A minibinder for a DUF538 domain-containing protein

The target was a DUF538 domain-containing protein from Pentapetalae, possibly a single domain of it, and the binder had 80 residues. All structures and binding outcomes here were predicted by computer, and none was measured.

Target sequence: MAKWIFNKLKGKPTKSLRDLLLEYNLPPGLFPQNIITYEFDVSNAKLIVYMSSACEVCFKDSSVMRYATSVKGTLSRGKLTGIDGMKTKVLVWVKVTSSNVESYTSDKLWFTAGVKKSRSKDAYEMPRDAVKVEEF

Starting design: QSIWRIGFEGGNPALNILQAVLIRERQGDAPEFLRRVAPYVEDLPEEELEEGLRRARRERSPAARAFARLIRRIRRALRQ

This is the structural model for those sequences.
């Protein structure tokens, strides 16, 4: 009890994924509403986000994103690179390897999924509920 | 030293951590995750630790057993 309370008082707060993404100038809707947890190692910028199942989000611009049970990437200001476990549908499902915004004021969210494509950053402003899909 | 962080969107953190442990085990890297998450597990309320322990005992995996051992060690230390 005392050790637990003592550590709380020394300020080991956890930050939501939404707040982490905002700190790094990425739209919070890049990931689903109902993640399990994430881990982030600042020393090597490695982010891992955990979902209870493989899942899909449909966005207001009709784009779709699928997430594996863990999604990994390198998180830096305005970008998530080296992504594993994320894919989107162009004509077919394609692995997303990176995503970025160019500046704080940009209205575009860029994705590299084979080729580089932009989508409306506003479509990704808020985390959305996901539906379960088959694991990949 | 590494600045490692963990974060949650809701629910019982001990259960969420257990799910992450099981995912990392399927990828062959549960021990590193367990070492890194231990300080955060130490910070959890007794009620959450008890639920986490109960759920971990139902899992048939080495990583879940390791998580259960971590919780038992923490609970012993808190009772001293």
């Amino acid at each position: 009890m005392a050790k637990w309370i003592f550590n709380k008082l020394k300020g080991k707060p956890t930050k939501s994924l939404r707040d982490l993404l905002l700190e790094y100038n990425l739209p919070p809707g890049l990931f689903p509403q109902n993640i399990i947890t994430y881990e982030f190692d600042v020393s090597n910028a490695k982010l891992i986000v955990y979902m209870s199942s493989a899942c899909e989000v449909c966005f207001k611009d009709s784009s779709v994103m699928r997430y594996a049970t863990s999604v990994k990437g390198t998180l830096s200001r305005g970008k998530l690179t080296g992504i594993d476990g994320m894919k989107t549908k162009v004509l077919v499902w394609v692995k997303v390897t990176s995503s970025n915004v160019e500046s704080y004021t940009s209205d575009k969210l860029w994705f590299t999924a084979g080729v580089k494509k932009s989508r409306s950053k506003d479509a990704y402003e808020m985390p959305r509920d996901a539906v379960k899909v088959e694991e990949f | 030293q590494s600045i490692w962080r963990i974060g949650f969107e809701g629910g019982n953190p001990a259960l969420n951590i257990l799910q992450a442990v099981l995912i990392r085990e399927r990828q062959g890297d549960a021990p590193e995750f367990l070492r890194r998450v231990a300080p955060y597990v130490e910070d959890l309320p007794e009620e959450e630790l008890e639920e986490g322990l109960r759920r971990a005992r139902r899992e048939r995996s080495p990583a879940a057993r390791a998580f259960a051992r971590l919780i038992r060690r923490i609970r012993r230390a808190l009772r001293q």

Residues belong to the binder unless identified as the target's. In the starting model, the binder's first strand lay along a target strand, with Ile3, Arg5 and Gly7 forming backbone hydrogen bonds to target Val42, Phe40 and Tyr38, respectively. The first helix covered the adjoining surface, placing Asn16 and Gln19 against target Ile36, and Ala20, Ile23 and Arg24 against target Tyr50. Arg24 and Arg36 formed salt bridges with target Glu39 and Asp41, respectively. Each mutant was made from the baseline, the best design up to that point, and compared with it.

1. The I3V/P39R mutant was predicted to lose much of its affinity. Ile3 had rested against target Val42 in the loop preceding the strand, while Pro39, in the second helix, had only grazed target Lys12. Valine offers less surface, and arginine could have been repelled by that lysine, but the mutant could not be placed reliably on the target, so both explanations remained conjecture.

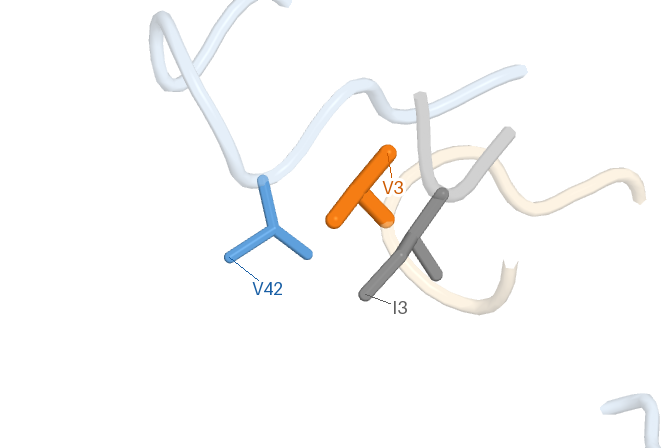
The I3V change beside target Val42, with the old side chain in gray, the new one in orange and target residues in blue. In every panel, a dashed line is a polar contact in that particular model; the description keeps to bonds found in a majority of the models.

2. With N16L, the modelled binder held the target less firmly. Asn16 had both touched target Ile36 and hydrogen-bonded to its backbone. Leucine kept the contact but had no polar group for the bond, suggesting that this site favored an amide despite its hydrophobic neighbor.

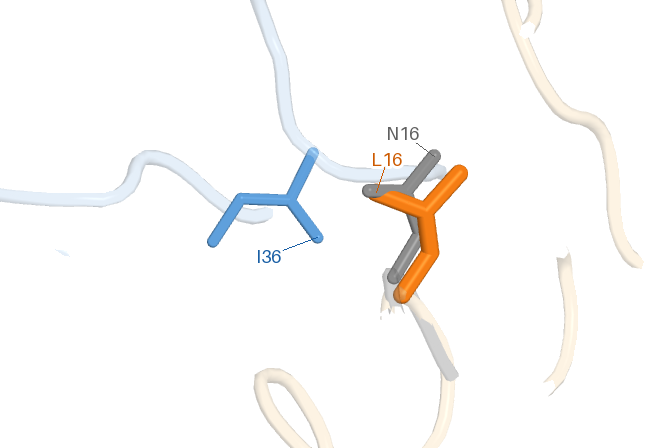
The N16L change beside target Ile36.

3. Predicted affinity after E9Q/Q19N stood below that of the baseline. In the loop after the strand, Glu9 had hydrogen-bonded to the backbone of target Leu17. Gln9 bonded to the backbone of target Gln33 instead, still touching target Ile35, and the shorter Asn19 still met target Ile36. Either the exchanged bond or the reduced reach could have been responsible.

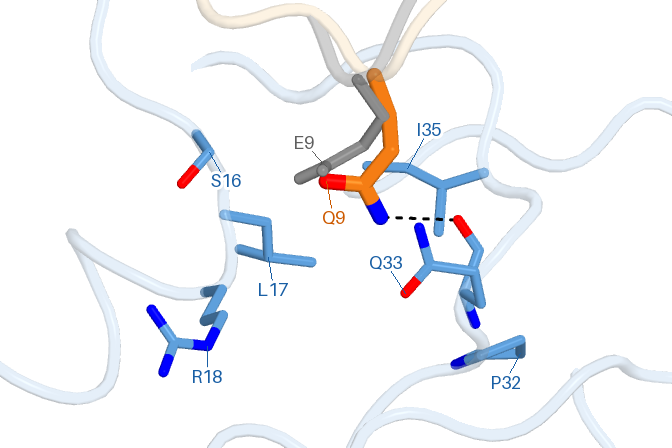
The E9Q change among target Leu17, Gln33 and Ile35.

4. When the binder carried I3N/R5Q, its computed affinity rose. Arg5 had formed a salt bridge with target Glu23 but also lay near the positive target Lys15. Neutral Gln5 gave up both interactions, hydrogen-bonded to target Tyr38 and lay against target Phe40 rather than Val42. Asn3 preserved the contacts of Ile3, and both backbone bonds survived. Relief of repulsion and the new bond plausibly helped, although neither change was tested alone. This mutant became the baseline.

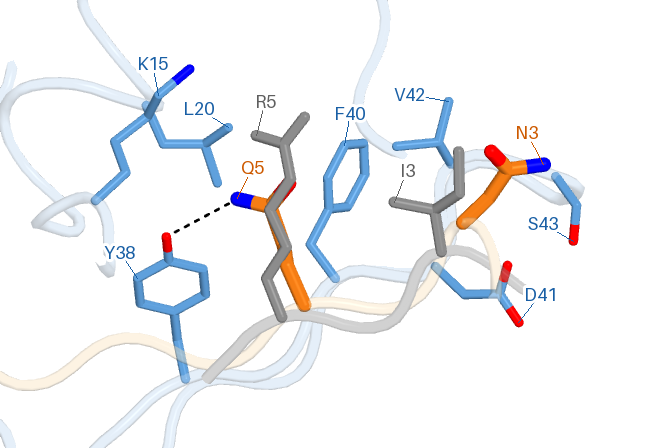
The R5Q and I3N changes near target Lys15, Tyr38, Phe40 and Val42.

5. Q5L/I6V left the predicted hold on the target far looser, with no dependable bound structure. Leucine could not supply the side-chain hydrogen bond from Gln5 to target Tyr38. Ile6 had only brushed the target strand, so any cost of shortening it may have arisen within the binder.

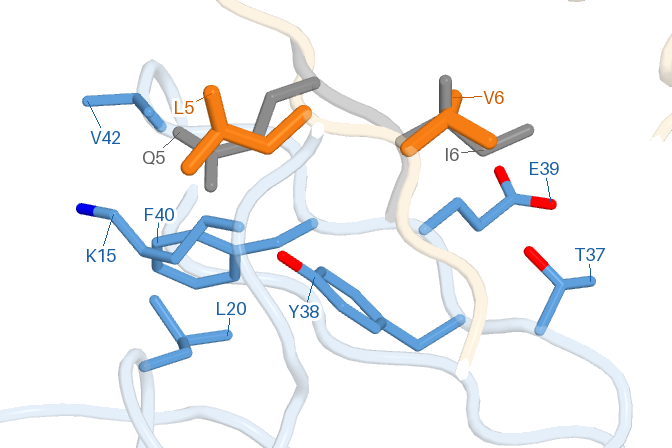
The Q5L and I6V changes near target Thr37, Tyr38, Glu39 and Phe40.

6. According to the prediction, N16D made the binder worse at holding the target. Both side chains touched target Ile36, and the earlier hydrogen bond from Asn16 was absent in this baseline, so the contacts did not explain the loss. Taken with N16L, the result suggested a preference for a neutral polar group.

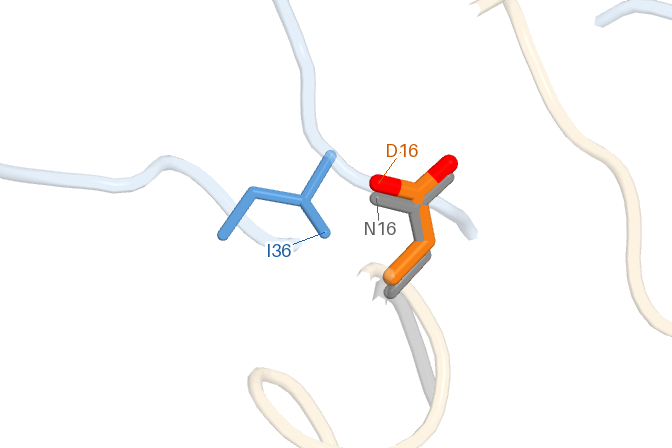
The N16D change against target Ile36.

7. The Q1Y/Q27K mutant was expected to lose affinity. Position 1 made no lasting contact in either form. Gln27, in the first helix, had hydrogen-bonded to target Ser70, which Lys27 scarcely reached. The lost bond and a positive charge near target Lys72 offered the likelier explanation.

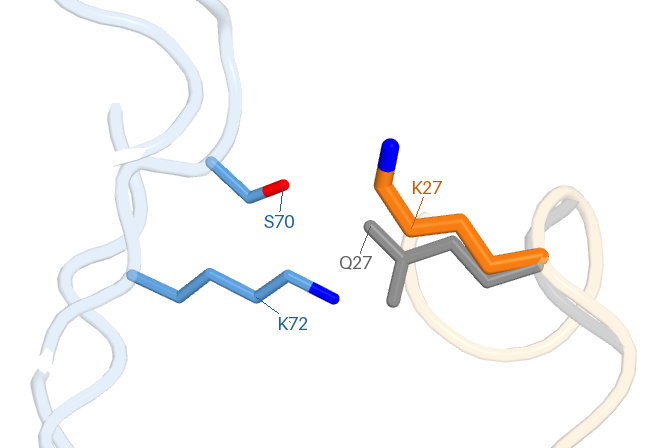
The Q27K change near target Ser70 and Lys72.

8. With I6T/I23A, the binder was predicted to hold the target far less firmly, and its position became uncertain. Ile23 had lain against target Tyr50, and alanine would leave much of that ring uncovered. Threonine also made the strand more polar at position 6, which had little target contact, so the loss could not be assigned to one change.

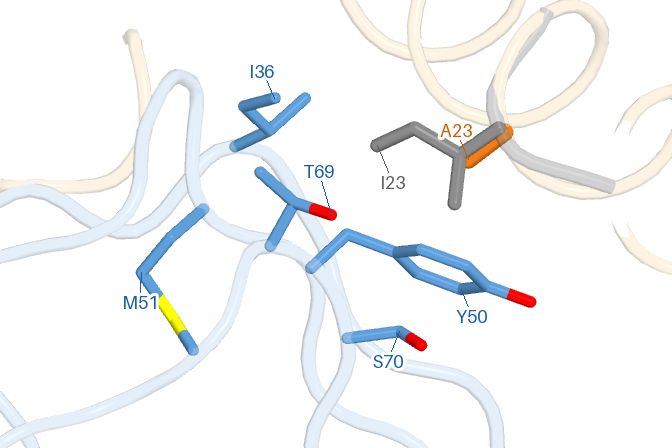
The I23A change, laid onto the earlier design's pose, near target Ile36 and Tyr50.

9. Computed affinity after E9L/P39W fell far below that of the baseline, and no convincing complex emerged. Leucine could not reproduce the hydrogen bond from Glu9 to the backbone of target Leu17. Tryptophan added considerable bulk where Pro39 had just skimmed target Lys12. Either might have disturbed binding.

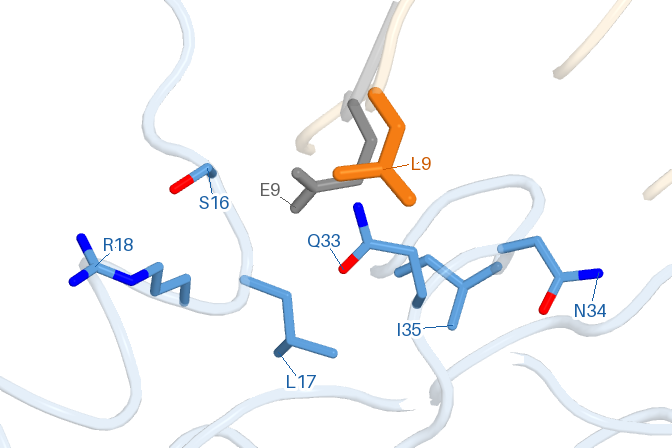
The E9L change near target Leu17, Gln33 and Ile35.

10. When the binder carried I23D/R26E, its predicted affinity dropped steeply, leaving no trustworthy binding arrangement. Aspartate put a charge where Ile23 had covered target Tyr50, probably an unfavorable place to shed water. The accompanying charge reversal affected a helix position that had only lightly touched target Thr69.

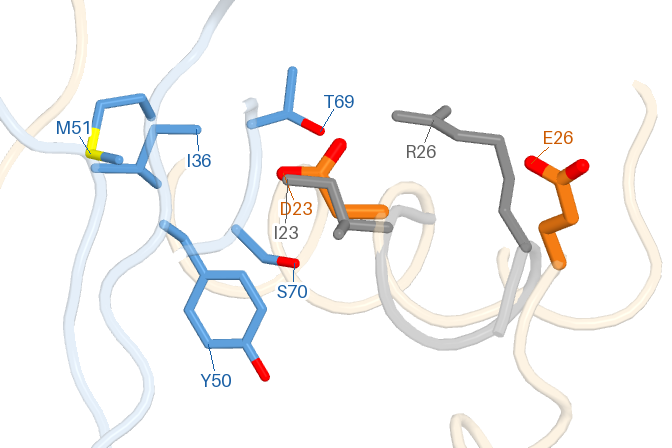
The I23D and R26E changes, laid onto the earlier design's pose, near target Tyr50 and Thr69.

11. Q27E/L78R left the modelled hold tighter. Glu27 retained the hydrogen bond to target Ser70 and added a salt bridge with target Lys72, a charge preference consistent with the Q27K result. Position 78, in the fourth helix, had no persistent target contact, although an indirect contribution could not be excluded. Both changes entered the baseline.

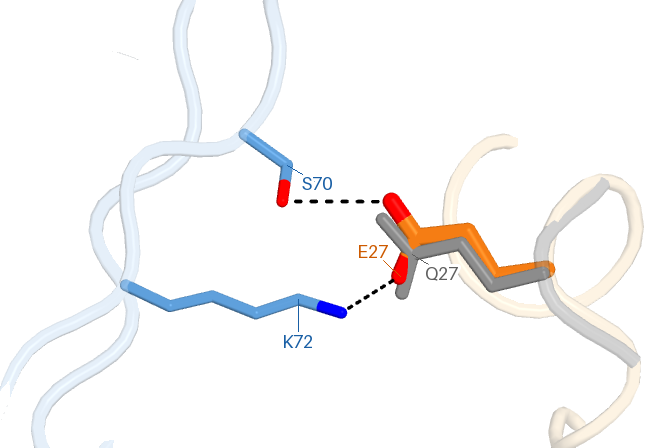
The Q27E change beside target Ser70 and Lys72.

12. In the prediction, R26E alone made the binder worse at holding the target. The faint contact between Arg26 and target Thr69 disappeared, while elsewhere Asp43 came against target Lys12. These small differences hardly accounted for the loss, which may have reflected placing another negative charge beside Glu27.

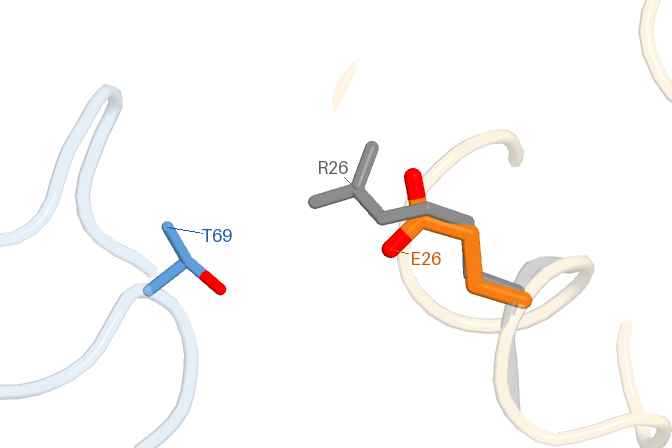
The R26E change near target Thr69.

13. The I74V mutant was predicted to gain affinity and became the baseline. Neither side chain at this fourth-helix position made steady contact with the target, but Phe8 gained a contact with target Thr14. The smaller residue may have subtly adjusted the binder's internal packing.

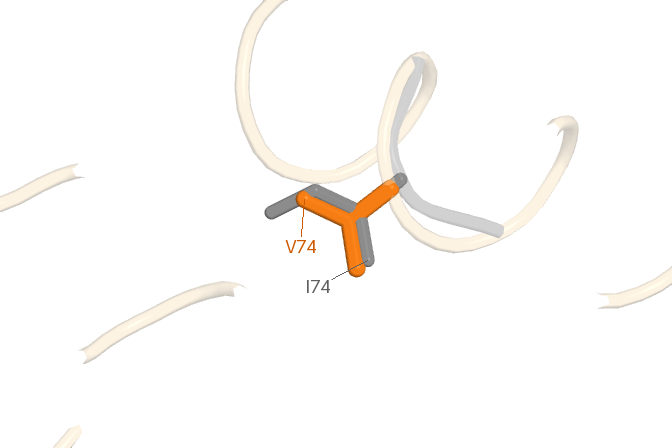
The I74V change, with no target residue close enough to be drawn.

14. With F8L/A20D, the computed grip was far weaker, and the bound arrangement was unresolved. The ring of Phe8 had spanned target Thr14 and Thr37, a surface leucine would probably cover less fully. Aspartate introduced both bulk and charge where Ala20 had fitted against target Tyr50. Their separate costs remained unknown.

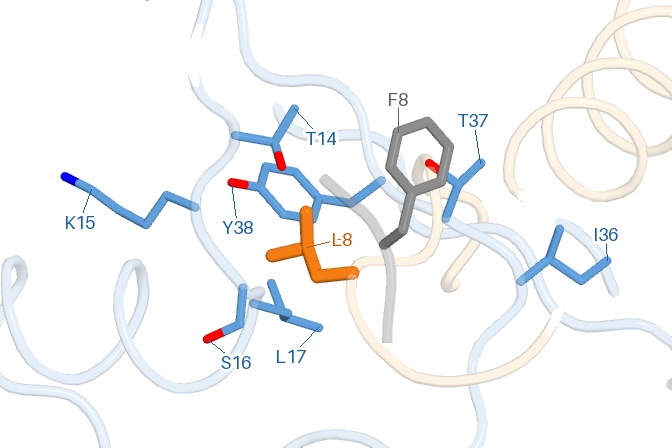
The F8L change, laid onto the earlier design's pose, near target Thr14 and Thr37.

15. Expected affinity after Q5I/E9H lay below that of the baseline. Ile5 kept the backbone bond to target Phe40 and touched target Tyr38 without hydrogen-bonding to it. His9, like Gln9 earlier, bonded to the backbone of target Gln33 instead of Leu17, and it rested along target Gln33, Asn34 and Ile35. Tyr40 also lost contact with target Thr14. The added packing apparently did not repay these losses.

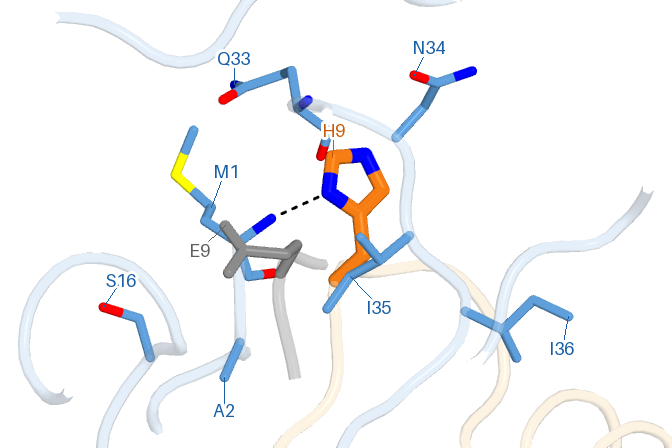
The E9H change beside target Gln33, Asn34 and Ile35.

16. When the binder carried Q19N/R26E, its modelled affinity fell sharply. Asn19 still touched target Ile36, and Glu26 again lost the marginal contact with target Thr69, so the contacts gave little explanation. R26E alone had cost less on an earlier baseline, suggesting that shortening Gln19 added to the penalty.

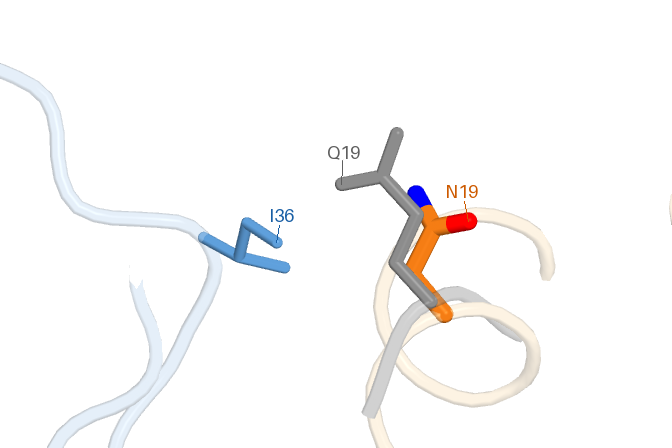
The Q19N change against target Ile36.

17. Q19E/R24P left the predicted hold far looser and the binder's placement in doubt. Arg24 had formed a salt bridge with target Glu39 and lain against target Tyr50. Proline could not form that bridge and was liable to distort the first helix, while Glu19 brought a charge to the position facing hydrophobic target Ile36.

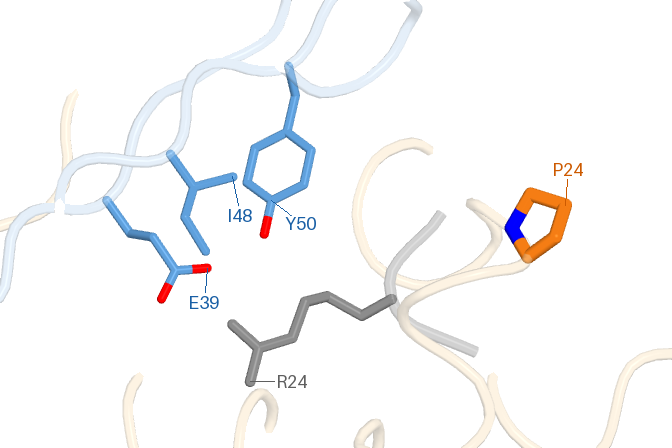
The R24P change, laid onto the earlier design's pose, near target Glu39, Ile48 and Tyr50.

18. According to the prediction, D29G/R36K made the binder better at holding the target, and both changes were kept. Lys36 only grazed target Asp41, giving up the salt bridge of Arg36, while Asp43 gained contact with target Gly11. Position 29 stayed clear of the target. The contacts did not clearly explain the gain, though glycine may have eased the loop between the first two helices.

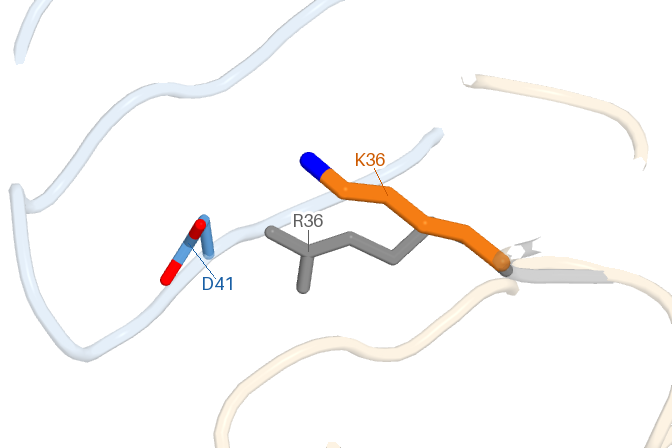
The R36K change beside target Asp41.

The best design overall carried I3N/R5Q/Q27E/D29G/R36K/I74V/L78R. It was predicted to bind far better than the starting design, and its interface was modelled with confidence.

Final design: QSNWQIGFEGGNPALNILQAVLIREREGGAPEFLRKVAPYVEDLPEEELEEGLRRARRERSPAARAFARLIRRVRRARRQ

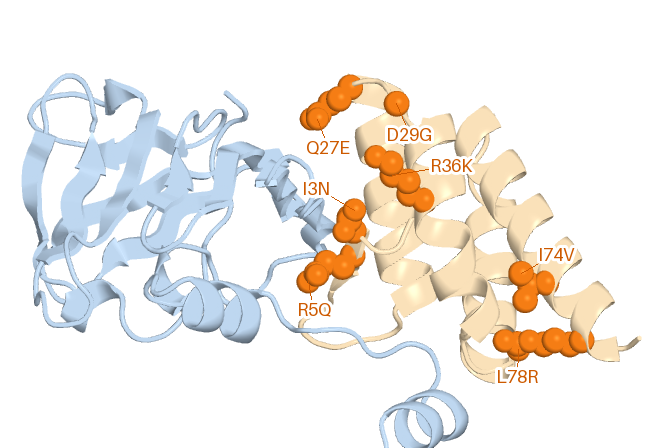
The final complex, with the target in pale blue, the binder in pale orange and side chains that differ from the start as orange spheres.

The predictions favored a binder that paired its backbone with target Tyr38, Phe40 and Val42 through positions 7, 5 and 3, with Trp4 lying across target Glu39 and Asp41. Beside this pairing they favored neutral, polar Gln5 bonding to target Tyr38, aromatic Phe8 on target Thr37, and acidic Glu9 reaching the backbone of target Leu17. Along the first helix, they favored the amides Asn16 and Gln19 at target Ile36, small Ala20 and hydrophobic Ile23 at target Tyr50, basic Arg24 opposite target Glu39, and acidic Glu27 at target Ser70. The bridge from Glu27 to target Lys72 did not persist in the final model, and the one to target Asp41 appeared dispensable.

The predictions disfavored leucine or aspartate at position 16 and glutamate at position 26. Less certainly, because the changes came in pairs, they argued against hydrophobic residues at positions 5 and 9, a shorter side chain at 19, acidic residues against target Tyr50, lysine at 27, proline within the first helix, and replacing Ile6 or Pro39.